# Side-chain replacements in an antibody Fv modelled against a helix-turn-helix regulator

The surface covered by the binder is made of short helical stretches and the loops that join them, with charged side chains interspersed among nonpolar ones. It belongs to a helix-turn-helix transcriptional regulator from Actinotignum urinale, and the sequence used may represent one domain of that protein. The binder is an antibody Fv of 234 residues.

Target: MTSPLTPEQHVAWALARTVRSRREDLHMSQDDLAFSAGINRSTIQCLENAVSDLKTRVPANPRLHTLFKLADALDLTIGELLKDVEEAYGGPHASIDIEIRRNK

Starting Fv: VH: QVQLQQSGPEDVKPGASVKISCKASGYSVTSRSVMINWVKQSPGKGLEWLAHILGGIVIHYNPSLKSRATLTVDKSSSTVYLELRSLTSEDSSVYYCARLVSKYGKPIEIYWGQGTTVTVSS VL: DIVMTQTPSSLPVSLGDQASISCRSSQSLLIVDGSSLLEWYLQKPGQSPKLLIYKASNRASGVPDRFSGSGSGTDFTLKISRVEAEDLGIYYCFQNRQTPWTFGAGTKLELK

Predicted starting complex, target first:
Amino acid sequence: MTSPLTPEQHVAWALARTVRSRREDLHMSQDDLAFSAGINRSTIQCLENAVSDLKTRVPANPRLHTLFKLADALDLTIGELLKDVEEAYGGPHASIDIEIRRNK
Amino acid sequence: QVQLQQSGPEDVKPGASVKISCKASGYSVTSRSVMINWVKQSPGKGLEWLAHILGGIVIHYNPSLKSRATLTVDKSSSTVYLELRSLTSEDSSVYYCARLVSKYGKPIEIYWGQGTTVTVSS
Amino acid sequence: DIVMTQTPSSLPVSLGDQASISCRSSQSLLIVDGSSLLEWYLQKPGQSPKLLIYKASNRASGVPDRFSGSGSGTDFTLKISRVEAEDLGIYYCFQNRQTPWTFGAGTKLELK
């Protein structure tokens, strides 16, 4: 927590928090969510840790169809699933703001 | 309105099995968002979570059941069954089924069956 | 297994009193959004349990605002600001952070 997160990490953690929080609101285990969504359990574990792979720790970047499967299983619209992800992304100017910071 | 109705009291002998029903009204227990939980309440030991079934398919048991329990479902009657085998006096309890309802942005609700008393007498 | 320890086991009160019930978990119930997966239930004599509080501090549907939950991580408290006769019964804390999900032993709220 001492280093700033990258933009990709902010986005991945926003999704992770939403998935975990909603799954737990529904009293679902990760295994429950995996079966309900038709997604591998290891993928759910990775998503909730905001990574694509637990060893390399590359920030999570799930496919569009994975997001729809998650939304369905969590009884959310895609917009509800991605609400905080969109805020973490910061809109069209987020990459410009990051680029300015890097060049200072 | 009662959303979960359980079967009546059971008096059984040690070593026997019992099958308790939990019938949902107004919705299907096999709908993918419906999770039915089973909770045991014994005198002096309070409440114990036993198991749940999600969408009529995904089942998790408390290891304390030691594989003595089976959840099944009858879709046509929207009923979940809990079968307990090899009963002992420690299984004498009230057994509840319960369903959580969680809509995005709203407080959660939990609906409980009325309970089924199982008495195992030697 | 996560052990849930409630205190006191019995809490005698007069109507109109404030009541406070403690629950401690053997492991942290925190999740990444900063909330804790701790629930409070009330069971009145002869009735099924009823959910009062979820995620440590959120009131369930239809629960009066005299009930409040607080705490985080491993230490939690349920408070009743003015006890009414309908509040008497046994209170249980419950964690759904880790299977098997577990309850506390209960606190009986009863008249002096």

Residues are numbered sequentially along each chain rather than by an antibody convention. Binder residues are labelled VH or VL, and unlabelled residues belong to the target. Each effect reported here is computed from a predicted structure of the complex, and nothing is measured experimentally.

Each variant is made from, and compared with, the best design so far, called the template. The first template is the starting Fv, which has no reliably predicted position on the target.

## VH Y104E

VH Y104E ranks worse than the template and is discarded. The replacement puts a carboxylate in place of an aromatic ring in CDR-H3. Neither design docks convincingly, so there are no dependable contacts to explain the difference.

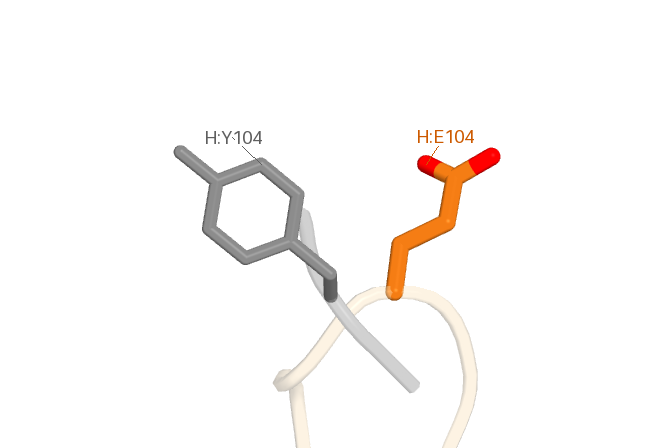
Close-up of VH Y104E, with the old side chain in gray and the new one in orange; target residues, blue in these close-ups, are too distant to be drawn here. These views use one predicted model apiece and draw its polar contacts as dashes; some don't hold up in repeat predictions, and the text doesn't count them.

## VH L54F

With VH L54F, the design ranks worse, and the template is unchanged. This CDR-H2 side chain remains hydrophobic but becomes larger and more rigid. The placement of the Fv is uncertain with either residue, leaving the cause unknown.

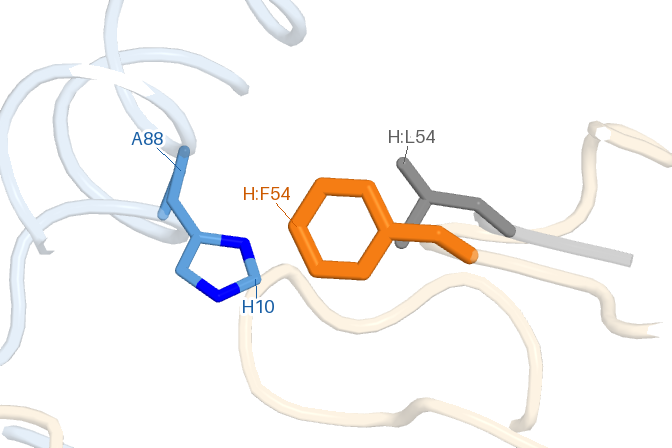
VH L54F is shown with target His10 and Ala88.

## VL N96D

The VL N96D variant ranks far better and becomes the template. The Fv now takes up a well-defined position, in which VL Asp96 of CDR-L3 rests against target His27 and forms a hydrogen bond with it.

Asparagine and aspartate are almost the same size, so the gain probably comes from chemistry rather than fit. A carboxylate is a stronger hydrogen-bond acceptor than an amide, and it would also complement any positive charge on the imidazole. This pairing may help to fix the Fv over the loop that carries His27.

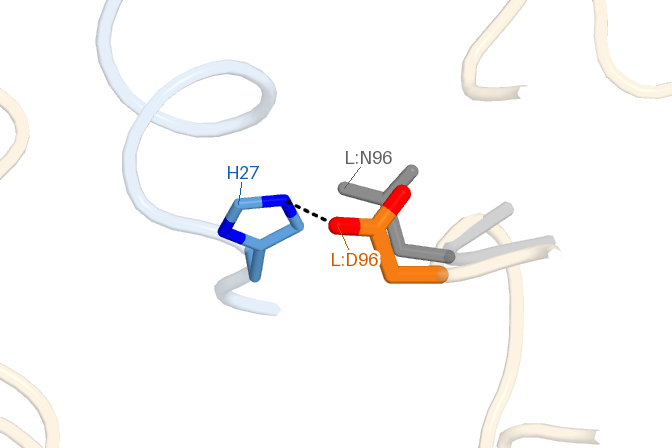
VL N96D is shown beside target His27.

## VL D33G

Making the VL D33G replacement gives a design that ranks worse, and it is not kept. In the template, VL Asp33 of CDR-L1 lies near target Asp25, an apparently unfavorable meeting of like charges. Glycine removes that charge, but the Fv shifts, leaving VL Gly33 only grazing Glu80 and Lys83.

The shift costs VH Arg32 its salt bridge with Asp72 and its packing against Asp75. The backbone hydrogen bond between VL Val32 and Glu24 also disappears. These losses plausibly outweigh any relief from repulsion.

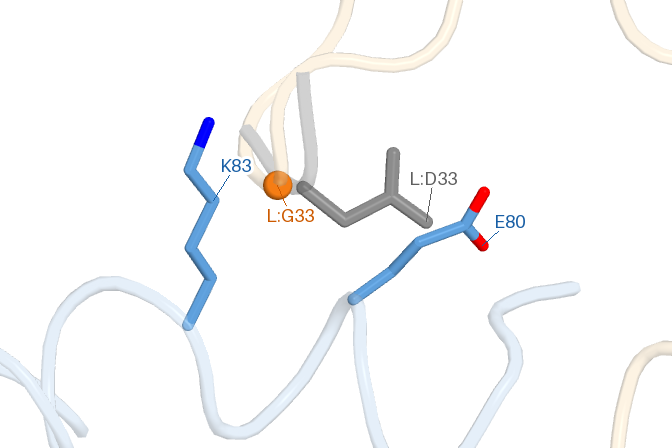
VL D33G is shown with target Glu80 and Lys83.

## VH S33R

VH S33R ranks far worse, so the template stands. VH Ser33, in CDR-H1, sits against target Asp75 and hydrogen-bonds to it, whereas the arginine variant has no dependable docked position. An arginine near an aspartate could in principle form a salt bridge, but its long side chain may not fit where the small hydroxyl group does.

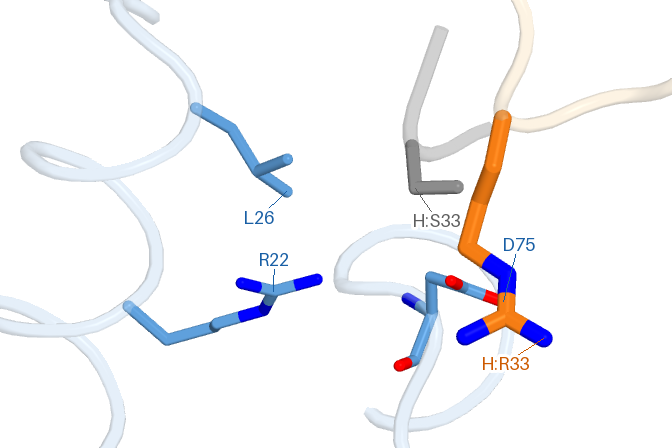
VH S33R is shown with target Arg22, Leu26 and Asp75.

## VL D33N

The design carrying VL D33N ranks far worse and is dropped. Asparagine removes the negative charge near target Asp25 while keeping nearly the shape of VL Asp33, yet the Fv can no longer be placed reliably.

Both neutral residues tried here do worse than aspartate, which the target contacts do not explain. The carboxylate may support the conformation of CDR-L1, although that is conjecture.

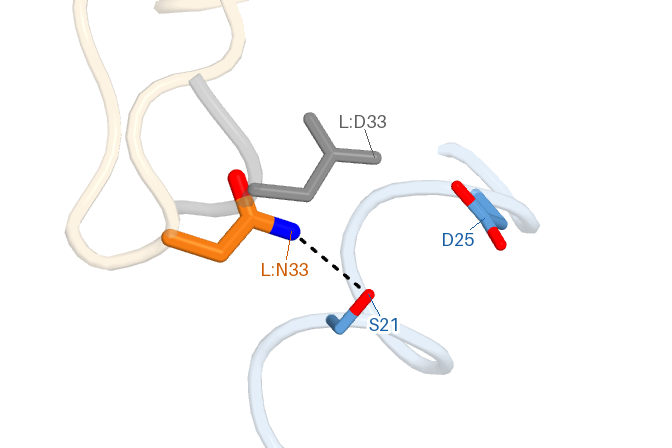
VL D33N is shown with target Ser21 and Asp25.

## VL L37Y

VL L37Y also ranks far worse than the template, which is retained. VL Leu37 of CDR-L1 makes only marginal contact with target Glu24 and His27. Tyrosine does not build on that contact, and the predicted docking becomes uncertain. The larger ring may crowd the neighboring binder loops or the approach to His27.

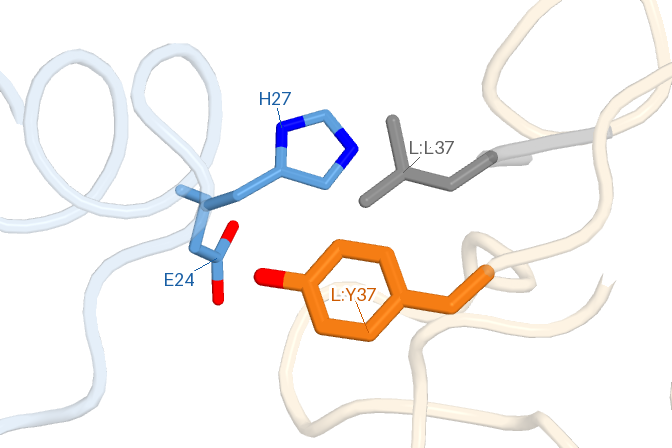
VL L37Y is shown with target Glu24 and His27.

## VL V32S

After the VL V32S replacement, the design ranks far worse and is set aside. VL Val32, in CDR-L1, lies against Arg20, Ser21 and Glu24 on a target helix, and makes a backbone hydrogen bond to Glu24. No trustworthy complex is predicted with serine.

Serine has the same backbone groups, so the loss probably stems from the side chain. Valine's branched, nonpolar group can cover the aliphatic portions of arginine and glutamate, and this packing may hold the loop in place for the hydrogen bond.

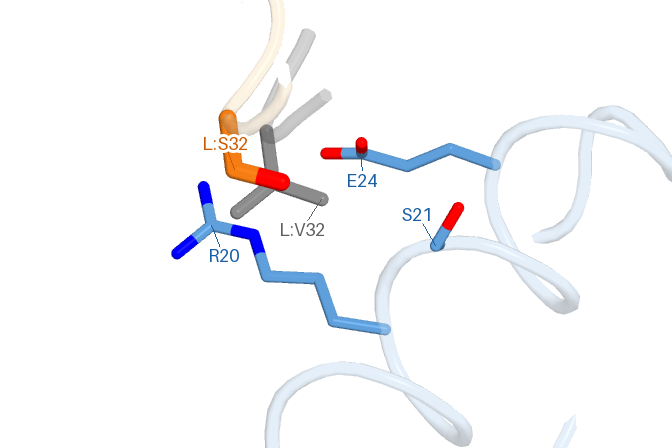
VL V32S is shown with target Arg20, Ser21 and Glu24.

## VL W101Y

VL W101Y ranks better and is carried forward with VL N96D in the new template. VL Trp101 of CDR-L3 packs against target His27, while the smaller tyrosine only brushes it. At the same time, VH Leu54 and VH Leu100 both come into contact with His27.

A reasonable inference is that removing the bulky indole lets the histidine settle against the VH loops. A residue can thus give up some of its own contact while the interface as a whole improves.

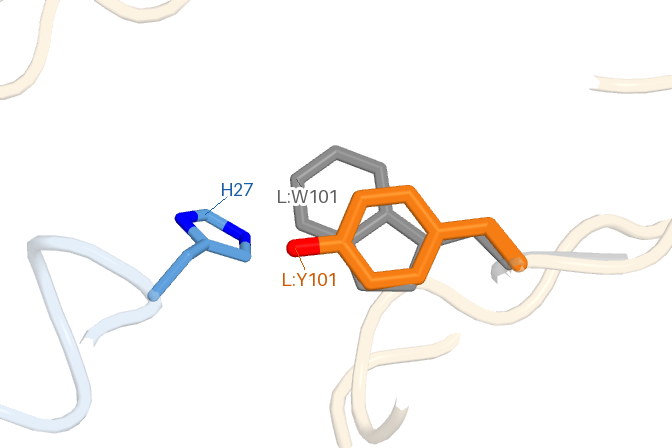
VL W101Y is shown beside target His27.

## VL K55G

The VL K55G variant ranks far worse, leaving the template as it is. VL Lys55 of CDR-L2 forms a salt bridge with target Asp25, and with glycine the Fv has no well-supported position. The lysine probably matters as a counter-charge, especially with VL Asp33 also close to Asp25. The added backbone flexibility of glycine may contribute as well.

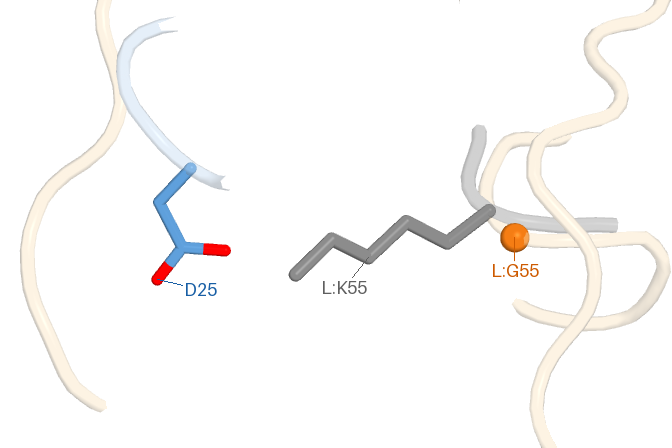
VL K55G is shown beside target Asp25.

## VH V58I

With VH V58I, the design ranks better, and this replacement joins the two VL replacements in the template. VH Val58 of CDR-H2 packs against target Asp32 and Phe35. Isoleucine keeps both contacts and also reaches Met28. Its neighbor VH Ile57 gains contact with Ser36, while VH Ser33 no longer packs against Asp75.

Isoleucine preserves valine's branched shape and adds one carbon, which appears to fill the nonpolar patch formed by Met28 and Phe35 more completely.

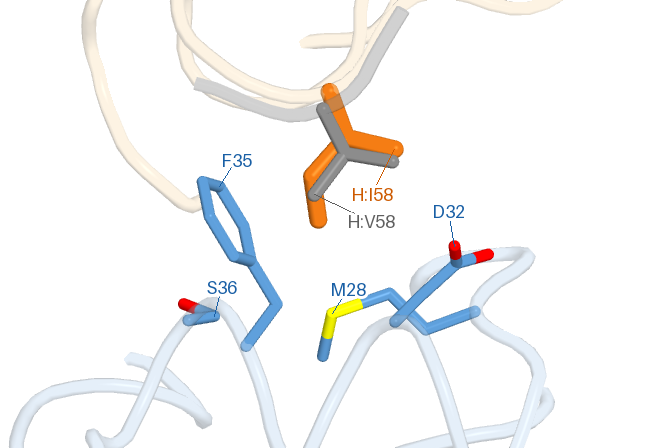
VH V58I is shown with target Met28, Asp32, Phe35 and Ser36.

## VH L54P

VH L54P ranks far worse and is not adopted. In this template, VH Leu54 lies against both His27 and Met28 of the target, whereas the proline variant cannot be docked with any certainty. Proline has less reach, lacks a backbone NH and restricts the main chain, so it may both remove packing and distort CDR-H2. Phenylalanine also ranks below leucine here, though in a design without a defined interface.

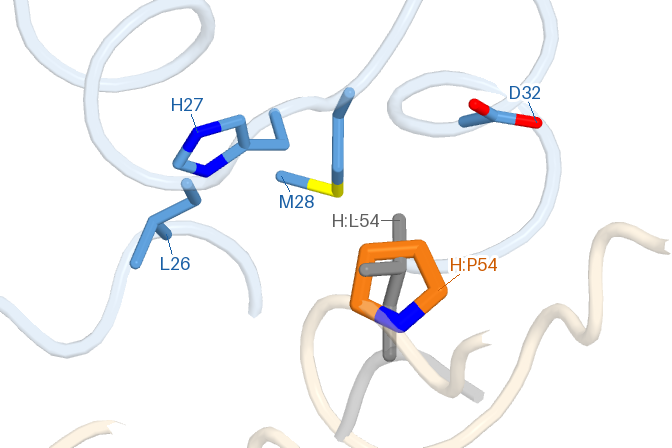
VH L54P is shown with target Leu26, His27, Met28 and Asp32.

## VH Y104F

VH Y104F ranks about the same as the template, which keeps its tyrosine. Both rings pack against target Arg22, Leu76 and Glu80. The two residues differ only by a hydroxyl group, which therefore seems to contribute little at this CDR-H3 position.

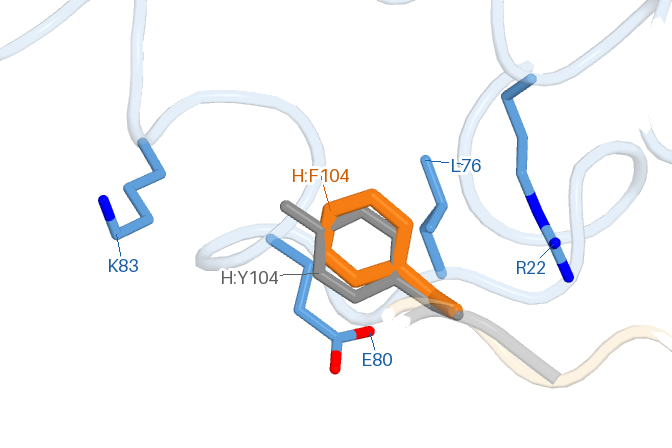
VH Y104F is shown with target Arg22, Leu76, Glu80 and Lys83.

## VH R32N

The VH R32N replacement ranks worse and is left out. VH Arg32 of CDR-H1 forms a salt bridge with target Asp72, packs against Asp72 and Asp75, and hydrogen-bonds to Ser36. Asparagine retains the bond to Ser36, adds hydrogen bonds to the backbone of Asp72 and Ala73, and lies against Ala73. VH Ser33 regains its packing with Asp75.

However, the salt bridge is gone, and CDR-H2 loses the contacts of VH Ile57 with Ser36 and VH Ile58 with Met28, along with the hydrogen bond from VH His60 to target Asp32. The new polar contacts apparently do not make up for the lost charge pair and the looser fit of the adjacent loop.

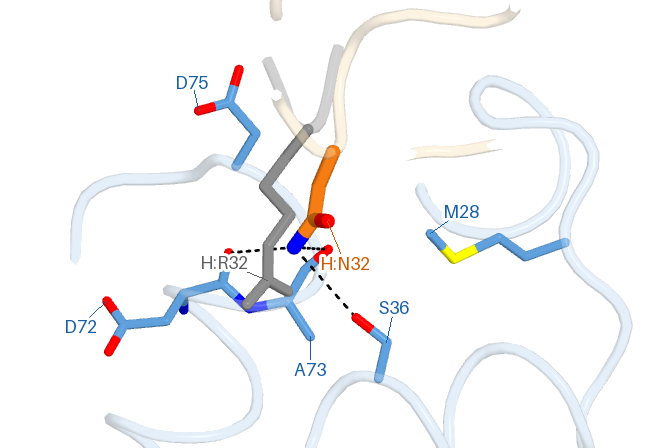
VH R32N is shown with target Met28, Ser36, Asp72, Ala73 and Asp75.

## VL D96Y

VL D96Y ranks far worse, and the aspartate is kept. Tyrosine still lies against target His27 but does not hydrogen-bond to it. Elsewhere, VH Ser33 gains a hydrogen bond to Asp75, and VL Arg97 is no longer close to the like charge of Arg20. Neither change rescues the variant.

Together with the result for asparagine, this suggests that the position needs a compact, negatively charged acceptor for His27, and that packing alone is insufficient.

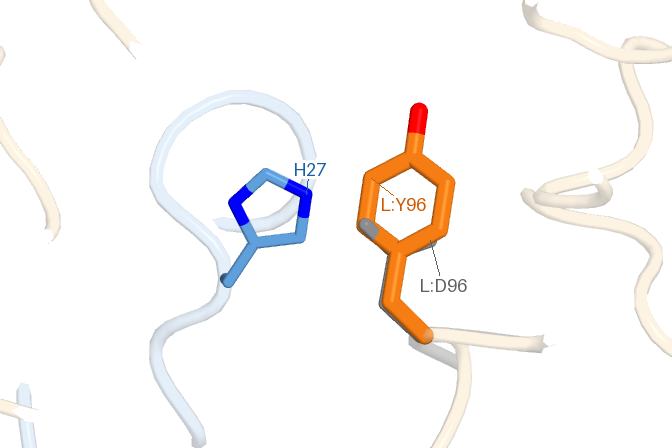
VL D96Y is shown beside target His27.

## VH S33R in the updated template

Applied to the current template, VH S33R again ranks far worse and is discarded. VH Ser33 now makes only slight contact with target Arg22, Leu26 and Asp75, yet arginine still leaves the docking unresolved. Loss of the serine's contacts is therefore unlikely to be the whole cause. Crowding, or a positive charge brought close to Arg22, would fit both results.

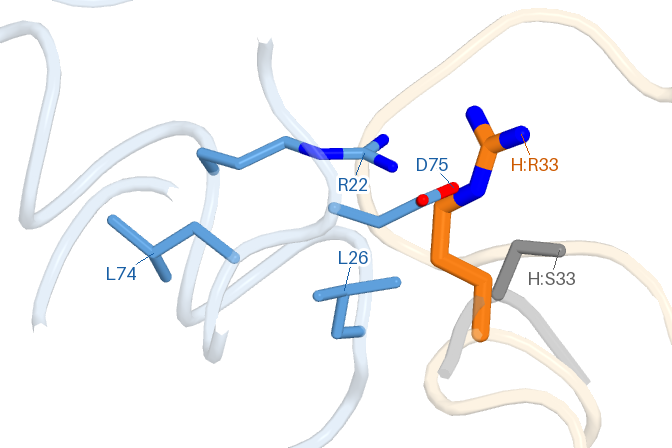
VH S33R is shown with target Arg22, Leu26, Leu74 and Asp75.

## VH Y104M

For VH Y104M the ranking is essentially unchanged, and the template remains in place. Methionine keeps the tyrosine's contact with target Leu76 but not those with Arg22 and Glu80. VH Ser33 gains hydrogen bonds to Arg22 and Asp75 and packs against Asp75, while VH Leu100 loses contact with His27.

These changes appear to cancel. Tyrosine, phenylalanine and methionine all reach Leu76, which suggests that a sizeable hydrophobic group is enough here.

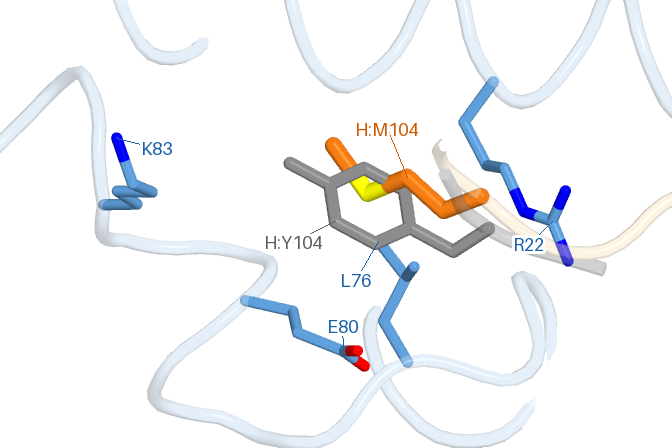
VH Y104M is shown with target Arg22, Leu76, Glu80 and Lys83.

## The resulting design

The best design overall carries VL N96D/W101Y and VH V58I. It ranks far better than the starting Fv, and its interface is predicted with confidence, although whether it really binds is unknown.

Final Fv: VH: QVQLQQSGPEDVKPGASVKISCKASGYSVTSRSVMINWVKQSPGKGLEWLAHILGGIIIHYNPSLKSRATLTVDKSSSTVYLELRSLTSEDSSVYYCARLVSKYGKPIEIYWGQGTTVTVSS VL: DIVMTQTPSSLPVSLGDQASISCRSSQSLLIVDGSSLLEWYLQKPGQSPKLLIYKASNRASGVPDRFSGSGSGTDFTLKISRVEAEDLGIYYCFQDRQTPYTFGAGTKLELK

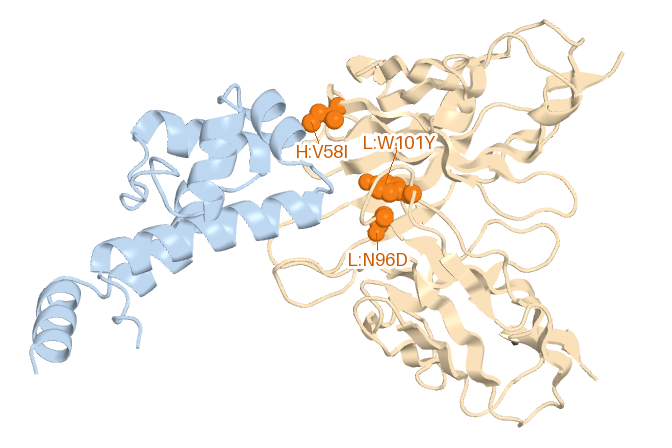
The whole final complex is shown with the target in pale blue, the binder in pale orange and the side chains that differ from the start as orange spheres.

## What the predictions favor on this target

The modelled interface centers on target His27. The predictions favor aspartate at VL 96 as its hydrogen-bond partner, with VH Met35, VH Leu54 and VH Leu100 providing a nonpolar surround. At VL 101, tyrosine is preferred to the bulkier tryptophan.

Hydrophobic side chains of suitable size are favored around this center: isoleucine at VH 58 against Met28 and Phe35, and valine at VL 32 against Arg20, Ser21 and Glu24. Near Leu76, VH 104 accepts tyrosine, phenylalanine or methionine about equally.

The target's acidic residues are matched by basic ones. Replacements support keeping VL Lys55 opposite Asp25 and VH Arg32 opposite Asp72. The model also pairs VH Lys103 with Asp75 and VL Arg97 with Glu24, though neither binder position is varied.

The predictions disfavor arginine at VH 33, tyrosine at VL 37 or VL 96, proline at VH 54 and serine at VL 32. They also favor leaving VL Asp33 in place despite its closeness to Asp25, since both attempts to remove that charge rank worse.